Designing a minibinder against a bacterial N-acetyltransferase

The target is a bacterial N-acetyltransferase: MAEIQIKKEKSDSPVVYKMSNALWEEIQTRYSFQAPNPYQPKDFAEDWSGVWIAYDGETAVGSIALLPFEGEESELDLMFVSKNHRKQGIAEKLLATVESFATETGYTSIKLRAGEPQPEAIAFYKKMGFEPIPSFGKWKSDLTAVCFEKVLN

The starting binder is: SEELEEGYKELIKNYESILRYLDKELRKAESDDDEARVLLWKSIREEFEETLEILQELDENGDFDEEIYEKAKSFLQGYLRRYFFNR

A model of the two together, with the target as the first chain:
Amino acid sequence: MAEIQIKKEKSDSPVVYKMSNALWEEIQTRYSFQAPNPYQPKDFAEDWSGVWIAYDGETAVGSIALLPFEGEESELDLMFVSKNHRKQGIAEKLLATVESFATETGYTSIKLRAGEPQPEAIAFYKKMGFEPIPSFGKWKSDLTAVCFEKVLN
Amino acid sequence: SEELEEGYKELIKNYESILRYLDKELRKAESDDDEARVLLWKSIREEFEETLEILQELDENGDFDEEIYEKAKSFLQGYLRRYFFNR
Repeated sequence: MAEIQIKKEKSDSPVVYKMSNALWEEIQTRYSFQAPNPYQPKDFAEDWSGVWIAYDGETAVGSIALLPFEGEESELDLMFVSKNHRKQGIAEKLLATVESFATETGYTSIKLRAGEPQPEAIAFYKKMGFEPIPSFGKWKSDLTAVCFEKVLN
Repeated sequence: SEELEEGYKELIKNYESILRYLDKELRKAESDDDEARVLLWKSIREEFEETLEILQELDENGDFDEEIYEKAKSFLQGYLRRYFFNR
């Protein structure tokens, strides 16, 4: 496996659109519907937010994003690793990058939603030190969501 | 315009696709006797159904109202963003 490089990218860059489209295609297949990708780069345009892309050479193979939530809390978004690159530690590297950013920016925690039929995602976040929490914010009425939080130091 | 007419047809297809998904979720919630999820999915489905009926009527009559199109598109985008796009 080639060395993986993670770079923060502008939220309106072609590579971020490409990775958000790859994630959206997987969502559409998983839930069996067709609809336009709802990605909005403005959600990640401020200095206290961001989108990071994992590269295998020049090829984008994963993404992660962070944006503010409530108060000094943050929300993780856009976690994706291309199918052929999974289980190679890329998700761990992406998450570590976001955790460092969140800490340096001054966030007190990272919250996230993981979809119900993704036991691998649930196991991953537990392994990475996230704790299950009740549904929150825009997810309060989504009984299929499994939500997590990691408190930062 | 031809772009707006094509937009209506595409948006109607998207609404129909989402409604099929919502119907499946409602049936699961009913099968599980999950009253809270039944109420949730019925409410969401109703909004999509009402908007789809308006879009279909305008499309059939050739009355391609741009303001209604943009509102219906924005509602769909907001729903998708809220319920799917956080992984």

All structures and effects on binding described here are computed predictions, not measurements.

1. Q: Binder Arg87 lies against the target's Leu23 and Ile27 and forms a salt bridge with Glu26, close to the like-charged Arg30. Should I worry about proline in place of Arg87? A: Yes, binding is predicted to worsen, and the starting design remains the reference, the best so far. Pro87 only grazes target Met79, Ala121 and Tyr125. The cost may come from losing arginine's contacts, from proline's restriction of the backbone, or from both.

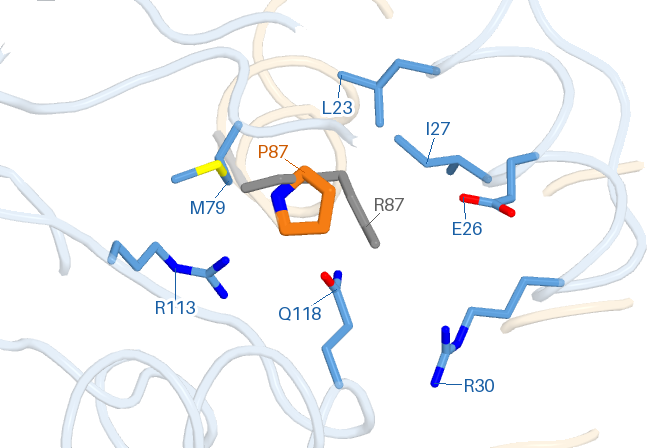
Proline (orange) in place of binder Arg87 (gray), with target residues including Leu23, Glu26, Ile27 and Arg30 in blue. Throughout, dashed lines are the polar contacts of just the one model drawn; the description keeps to bonds found in a majority of the models.

2. Q: Phe84, in the binder's third helix, touches target Trp24, Ile27, Tyr31 and Phe33. Is leucine in place of Phe84 likely to reinforce the interaction? A: Yes, it is predicted to, and this design becomes the reference. Leu84 sits among target Leu23, Trp24, Pro38, Tyr39 and Leu78, while binder Tyr83 takes up contacts with target Trp24, Tyr31 and Phe33. The smaller side chain seems to let the two neighbours cover more nonpolar surface, although binder Arg37 loses its salt bridge to target Glu116.

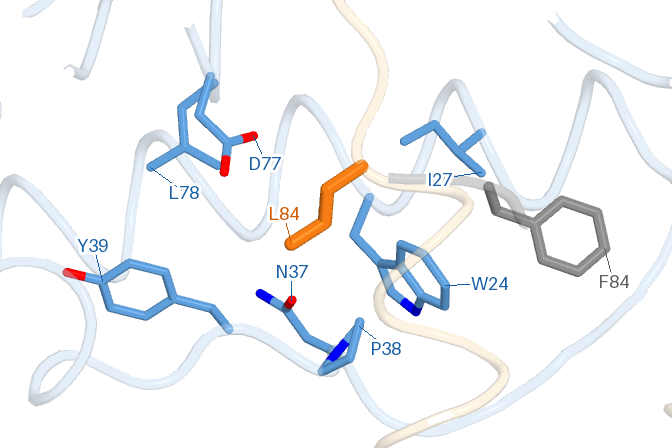
Leucine in place of binder Phe84, with the old binder laid onto the new pose, near target Trp24, Pro38, Tyr39 and Leu78.

3. Q: Binder Arg82, also in the third helix, rests on target Trp139, pairs with Asp142 and hydrogen-bonds through its backbone to Arg113. Does isoleucine in place of Arg82 help, hurt or make no difference? A: It hurts predicted binding badly, and the reference stays. The variant cannot be placed on the target with confidence, so its contacts are unknown. A short, uncharged side chain cannot form the salt bridge, which may be part of the reason.

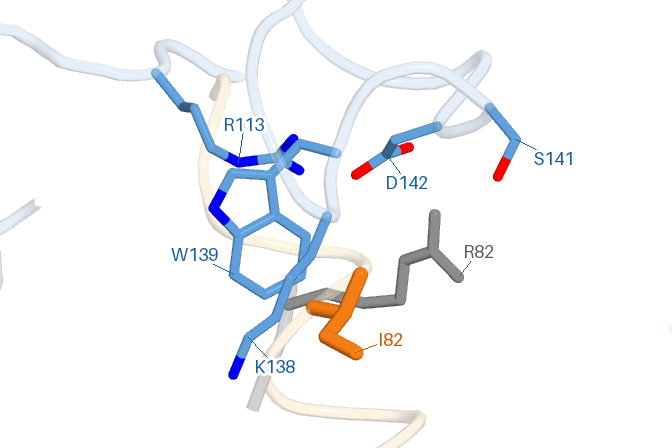
Isoleucine in place of binder Arg82, with the variant laid onto the earlier pose, near target Arg113, Trp139 and Asp142.

4. Q: Tyr21, in the binder's first helix, lies against target Tyr31 and Phe33. Is tryptophan in place of Tyr21 expected to enhance or reduce affinity? A: It is expected to reduce it sharply, so the swap is dropped. Trp21 keeps only target Tyr31, and binder Tyr83 loses target Trp24 and Phe33. The larger ring probably disturbs the fit of this aromatic cluster.

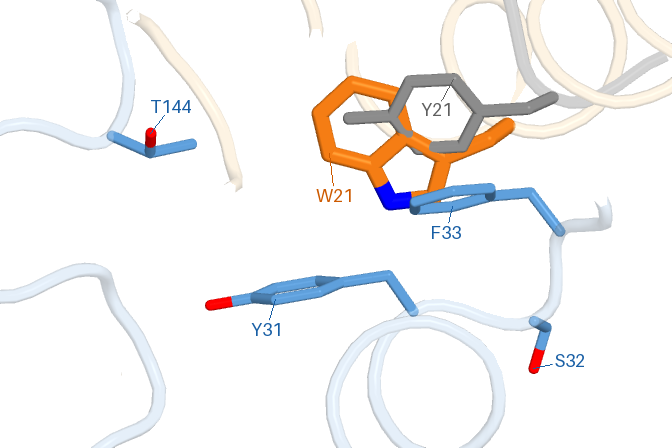
Tryptophan in place of binder Tyr21, shown with target Tyr31, Ser32, Phe33 and Thr144.

5. Q: With Leu84 now in the binder, its Arg87 touches target Leu23, pairs with Glu26 and shares a backbone hydrogen bond with Met79, near the target's Arg30 and Arg86. Is proline in place of Arg87 a concern in this setting? A: Yes, predicted binding is weaker, and the reference is unchanged. Pro87 rests on target Ala121 alone, and binder Phe85 loses target Tyr31 and Gly115. Proline has neither a charge nor a backbone amide hydrogen to donate, and either lack could matter.

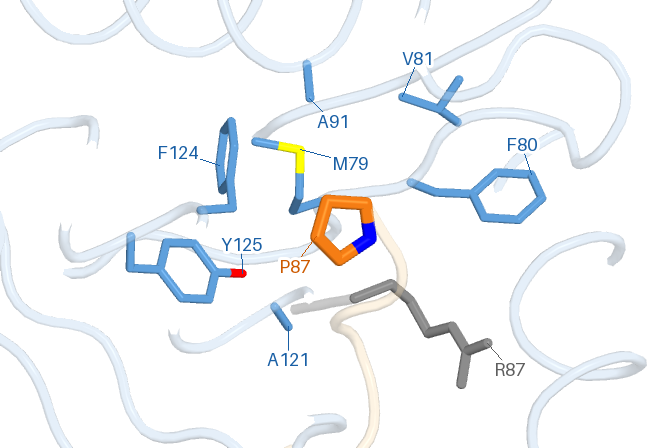
Proline in place of binder Arg87, shown with target residues including Met79, Ala121 and Tyr125.

6. Q: Ile18, in the binder's first helix, touches target Phe33. Is glutamate in place of Ile18 likely to reinforce the interaction? A: No, it is predicted to undermine it severely, and isoleucine stays. The binder adopts a different pose, with Glu18 just brushing target Lys138 and Ser141. A carboxylate is costly to bury against a nonpolar ring, which may explain the move.

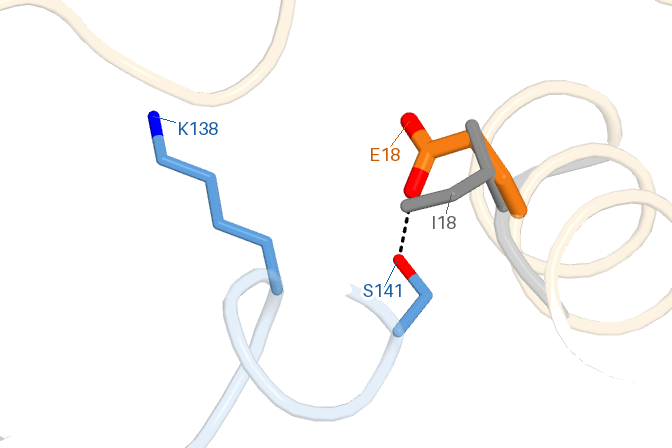
Glutamate in place of binder Ile18, with the old binder laid onto the new pose, near target Lys138 and Ser141.

7. Q: Leu76, in the binder's third helix, leans on target Pro36. How does tyrosine in place of Leu76 rate: helpful, harmful or neutral? A: It is very harmful to modelled binding and is not kept. Tyr76 still meets target Pro36, binder Arg37 regains its salt bridge to target Glu116, and binder Phe85 reaches target Ile27. These contacts do not explain the loss.

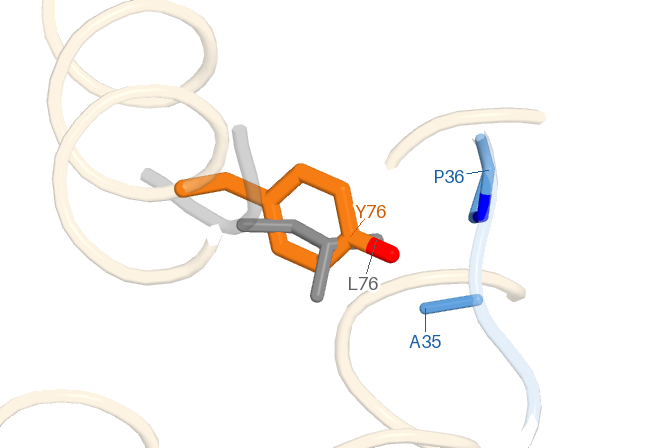
Tyrosine in place of binder Leu76, shown with target Ala35 and Pro36.

8. Q: Binder Leu80, a helical turn further on, nestles among target Trp24, Phe33, Ala35 and Pro38. Should isoleucine in place of Leu80 raise or lower affinity? A: It is expected to lower it greatly, and the reference holds. No reliable pose emerges, so any reason is tentative. Isoleucine has the same size as leucine but branches next to the backbone, a shape that may suit both the helix and this site less well.

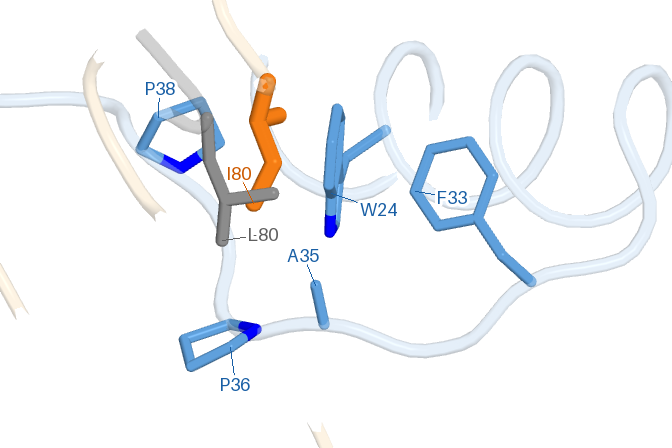
Isoleucine in place of binder Leu80, shown with target residues including Trp24, Phe33, Ala35 and Pro38.

9. Q: Leu40, in the binder's second helix, contacts target Ser141 and Leu143. Should I fear that methionine in place of Leu40 will wreck binding? A: No, it is predicted to enhance binding, and Met40 joins Leu84 in the reference. Met40 lies against target Asp142 and Leu143 in a shifted pose. Binder Arg37 pairs with target Glu116, and binder Arg81 and Arg82 reach target Pro38 and Lys138 respectively, though some contacts go, including that of binder Leu80 with target Phe33. The longer, flexible methionine may follow this target loop more comfortably.

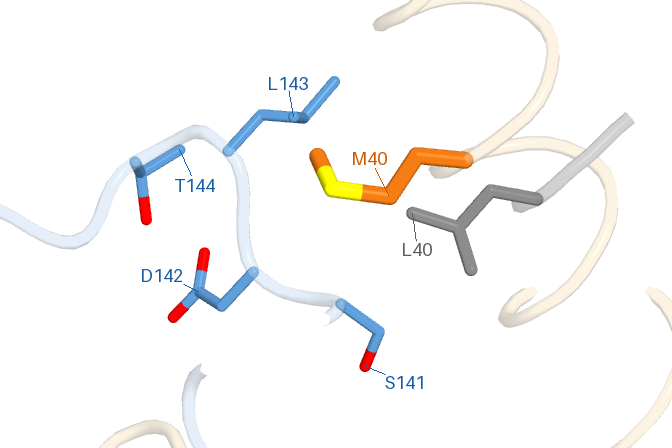
Methionine in place of binder Leu40, shown with target Ser141, Asp142, Leu143 and Thr144.

10. Q: This round gives the binder alanine in place of Asn14, lysine in place of Arg37, tyrosine in place of Lys73 and glutamate in place of Ser74. Asn14 touches target Pro36, Arg37 engages target Glu116 and Leu143, and the other two make no lasting contact. Is the interaction likely to be reinforced? A: Yes, it is predicted to be, and all four swaps enter the reference. The pose shifts, with Ala14 on target Ala35 and Tyr73 on target Pro36. Lys37 keeps the salt bridge and the packing on target Leu143 but lacks arginine's hydrogen bond to that backbone, while Glu74 finds no steady partner. Aromatic rings often stack well on proline, but no single swap can be credited here.

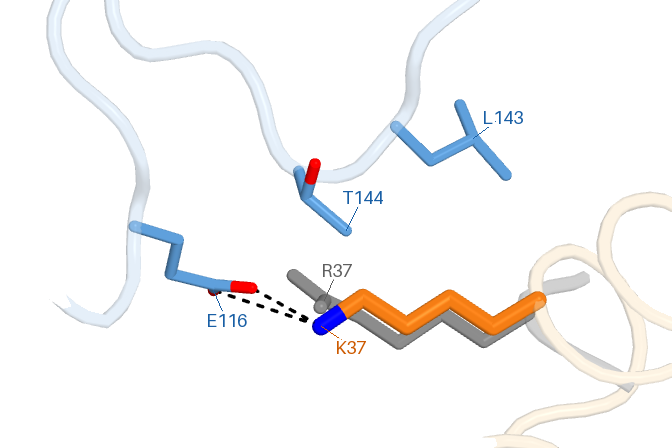
Lysine in place of binder Arg37, shown with target Glu116, Leu143 and Thr144.

11. Q: Binder Ile18 still rests on target Phe33. Does valine in place of Ile18 help, hurt or change nothing? A: It hurts predicted binding and is set aside. Val18 only skims target Phe33 and Ala35, and binder Tyr83 loses target Phe33 too. Together with the glutamate result, this suggests that the position needs a nonpolar side chain with enough reach.

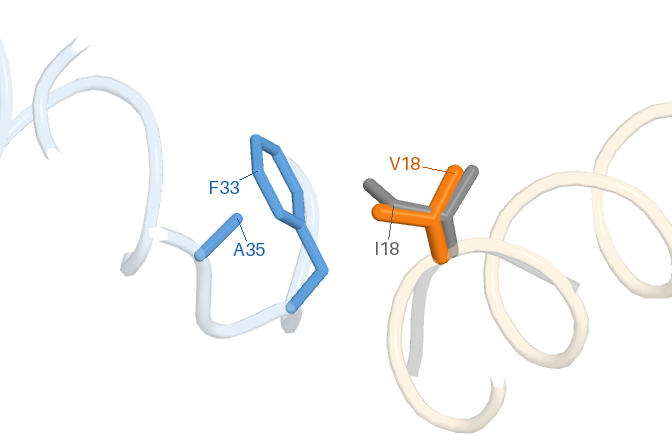
Valine in place of binder Ile18, shown with target Phe33 and Ala35.

12. Q: Ser17, in the binder's first helix, hydrogen-bonds to the backbone of target Gln34. Is histidine in place of Ser17 expected to enhance or reduce affinity? A: It is expected to reduce it, so serine stays. His17 lies against target Phe33 and Gln34 without that bond, and binder Arg87 loses its salt bridge to target Glu26. The added packing apparently does not make up for a small, well-placed hydroxyl.

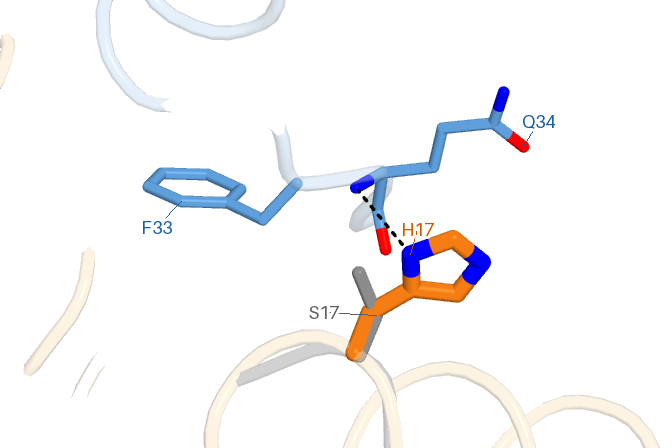
Histidine in place of binder Ser17, shown with target Phe33 and Gln34.

13. Q: The binder receives histidine in place of Lys37, leucine in place of Trp41, tyrosine in place of Phe85 and glutamine in place of Arg87. Lys37 and Arg87 pair with target Glu116 and Glu26 respectively, Trp41 touches target Thr144, and Phe85 lies on target Glu75, Asp77, Lys138 and Trp139. Should I be worried? A: Yes, binding is predicted to worsen, and none of the swaps is kept. His37 retains target Leu143, and Gln87 touches target Leu23 and bonds backbone to backbone with Met79, but both salt bridges disappear. Leu41 and Tyr85 have no stable contact. Any of these losses could contribute.

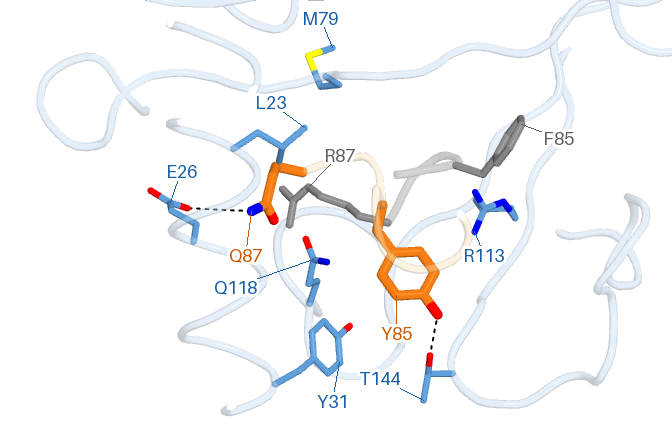
Glutamine in place of binder Arg87 and tyrosine in place of Phe85, with the old binder laid onto the new pose, near target Leu23, Glu26 and Met79.

14. Q: Here the binder has glutamine in place of Leu80, tyrosine in place of Arg81, isoleucine in place of Leu84 and methionine in place of Phe85. The leucines cover the patch around target Trp24 and Pro38, Arg81 pairs with target Asp43 and Asp77, and Phe85's partners include target Trp139. Is the interaction likely to be reinforced? A: No, it is predicted to be greatly undermined, and the reference stands. In a shifted pose, Gln80 keeps target Trp24 and Pro38 and bonds to the Pro36 backbone. Tyr81 hydrogen-bonds to target Lys138, Ile84 moves to target Phe33, and Met85 makes only glancing contacts. Lost charge pairing and thinner nonpolar packing are plausible causes, though the swaps cannot be judged separately.

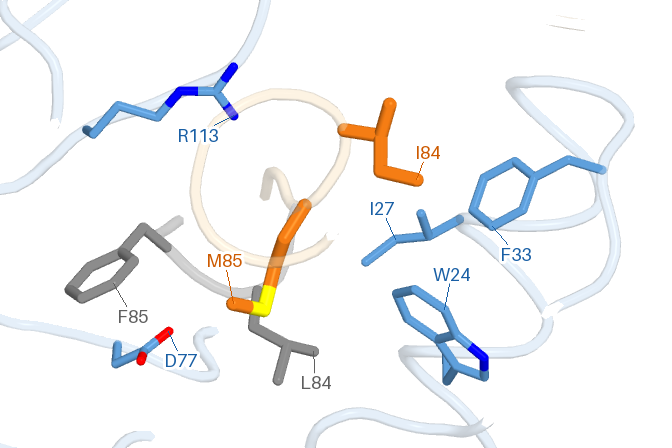
Methionine in place of binder Phe85 and isoleucine in place of Leu84, with the old binder laid onto the new pose, near target Trp24, Ile27, Phe33 and Asp77.

15. Q: The binder takes asparagine in place of Ala14, histidine in place of Ala36, methionine in place of Leu80 and glycine in place of Arg87. Ala14 touches target Ala35, Ala36 grazes target Leu143, Leu80 meets target Trp24, Phe33, Ala35 and Pro38, and Arg87 lies along target Leu23, Glu26 and Ile27. Is the set helpful, harmful or neutral? A: It is about neutral for predicted binding, so the reference is retained. Asn14 bonds to the backbone of target Gln34, His36 remains peripheral, and Met80 keeps leucine's partners. Gly87 hydrogen-bonds through its backbone to target Arg113 and Tyr125. A flexible chain end may compensate for the missing arginine, or gains and losses among the swaps may cancel.

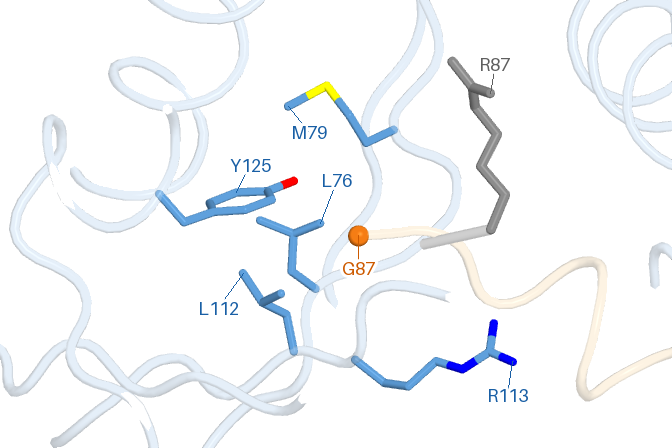
Glycine in place of binder Arg87, with the old binder laid onto the new pose, near target Met79, Arg113 and Tyr125.

16. Q: In the current reference, binder Arg82 touches target Trp139, pairs with Asp142 and bonds through its backbone to the like-charged Arg113. Is isoleucine in place of Arg82 expected to enhance or reduce affinity here? A: It is expected to reduce it, and arginine stays. Ile82 rests on target Lys138, while binder Tyr83 leaves target Ile27 and Tyr31 and picks up Ser141 and Asp142. The penalty is milder than in round 3, but both results suggest that arginine's length and charge suit this loop.

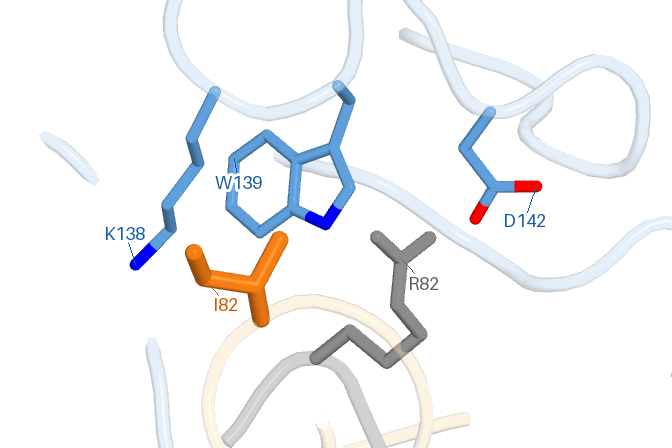
Isoleucine in place of binder Arg82, shown with target Lys138, Trp139 and Asp142.

The best design overall comes from round 10 and carries Ala14, Lys37, Met40, Tyr73, Glu74 and Leu84. It is predicted to bind far better than the start, with a confidently modelled interface.

Its sequence is: SEELEEGYKELIKAYESILRYLDKELRKAESDDDEAKVLMWKSIREEFEETLEILQELDENGDFDEEIYEKAYEFLQGYLRRYLFNR

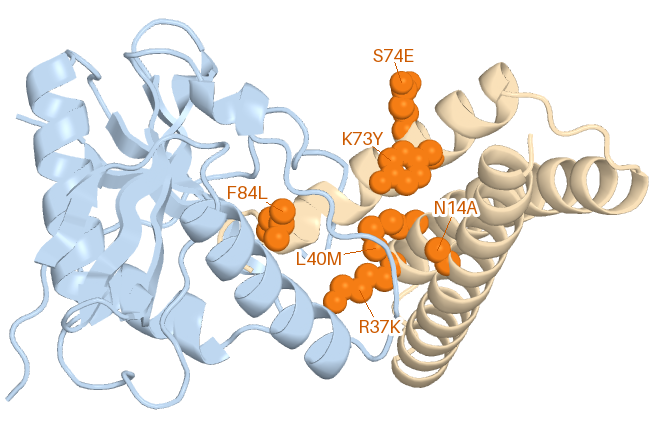
The whole final complex, with the target pale blue, the binder pale orange and the side chains that differ from the start as orange spheres.

The predictions favor a closely fitted nonpolar cover for the target surface around Trp24, Tyr31, Phe33 and Pro38. Binder Ile18, Tyr21, Leu80, Tyr83 and Leu84 supply it, and shape matters: leucine does better than phenylalanine at 84, while methionine at 80 appears tolerable, though it is seen only alongside other swaps. At the edges, the favored design has Ser17 bonding to the backbone of target Gln34, Tyr73 on target Pro36, and a flexible Met40 against target Asp142 and Leu143.

They also favor positive side chains facing the target's acids: binder Arg82 at target Asp142 and, on less direct evidence, binder Arg81 at target Asp43 and Asp77. The salt bridges from binder positions 37 and 87 look less decisive, since the first comes and goes regardless of outcome and the second is absent from a neutral variant. The binder swaps to avoid, by these predictions, are glutamate or valine at 18, larger rings at 21 or 76, histidine at 17, isoleucine at 80 or 82, and proline at 87.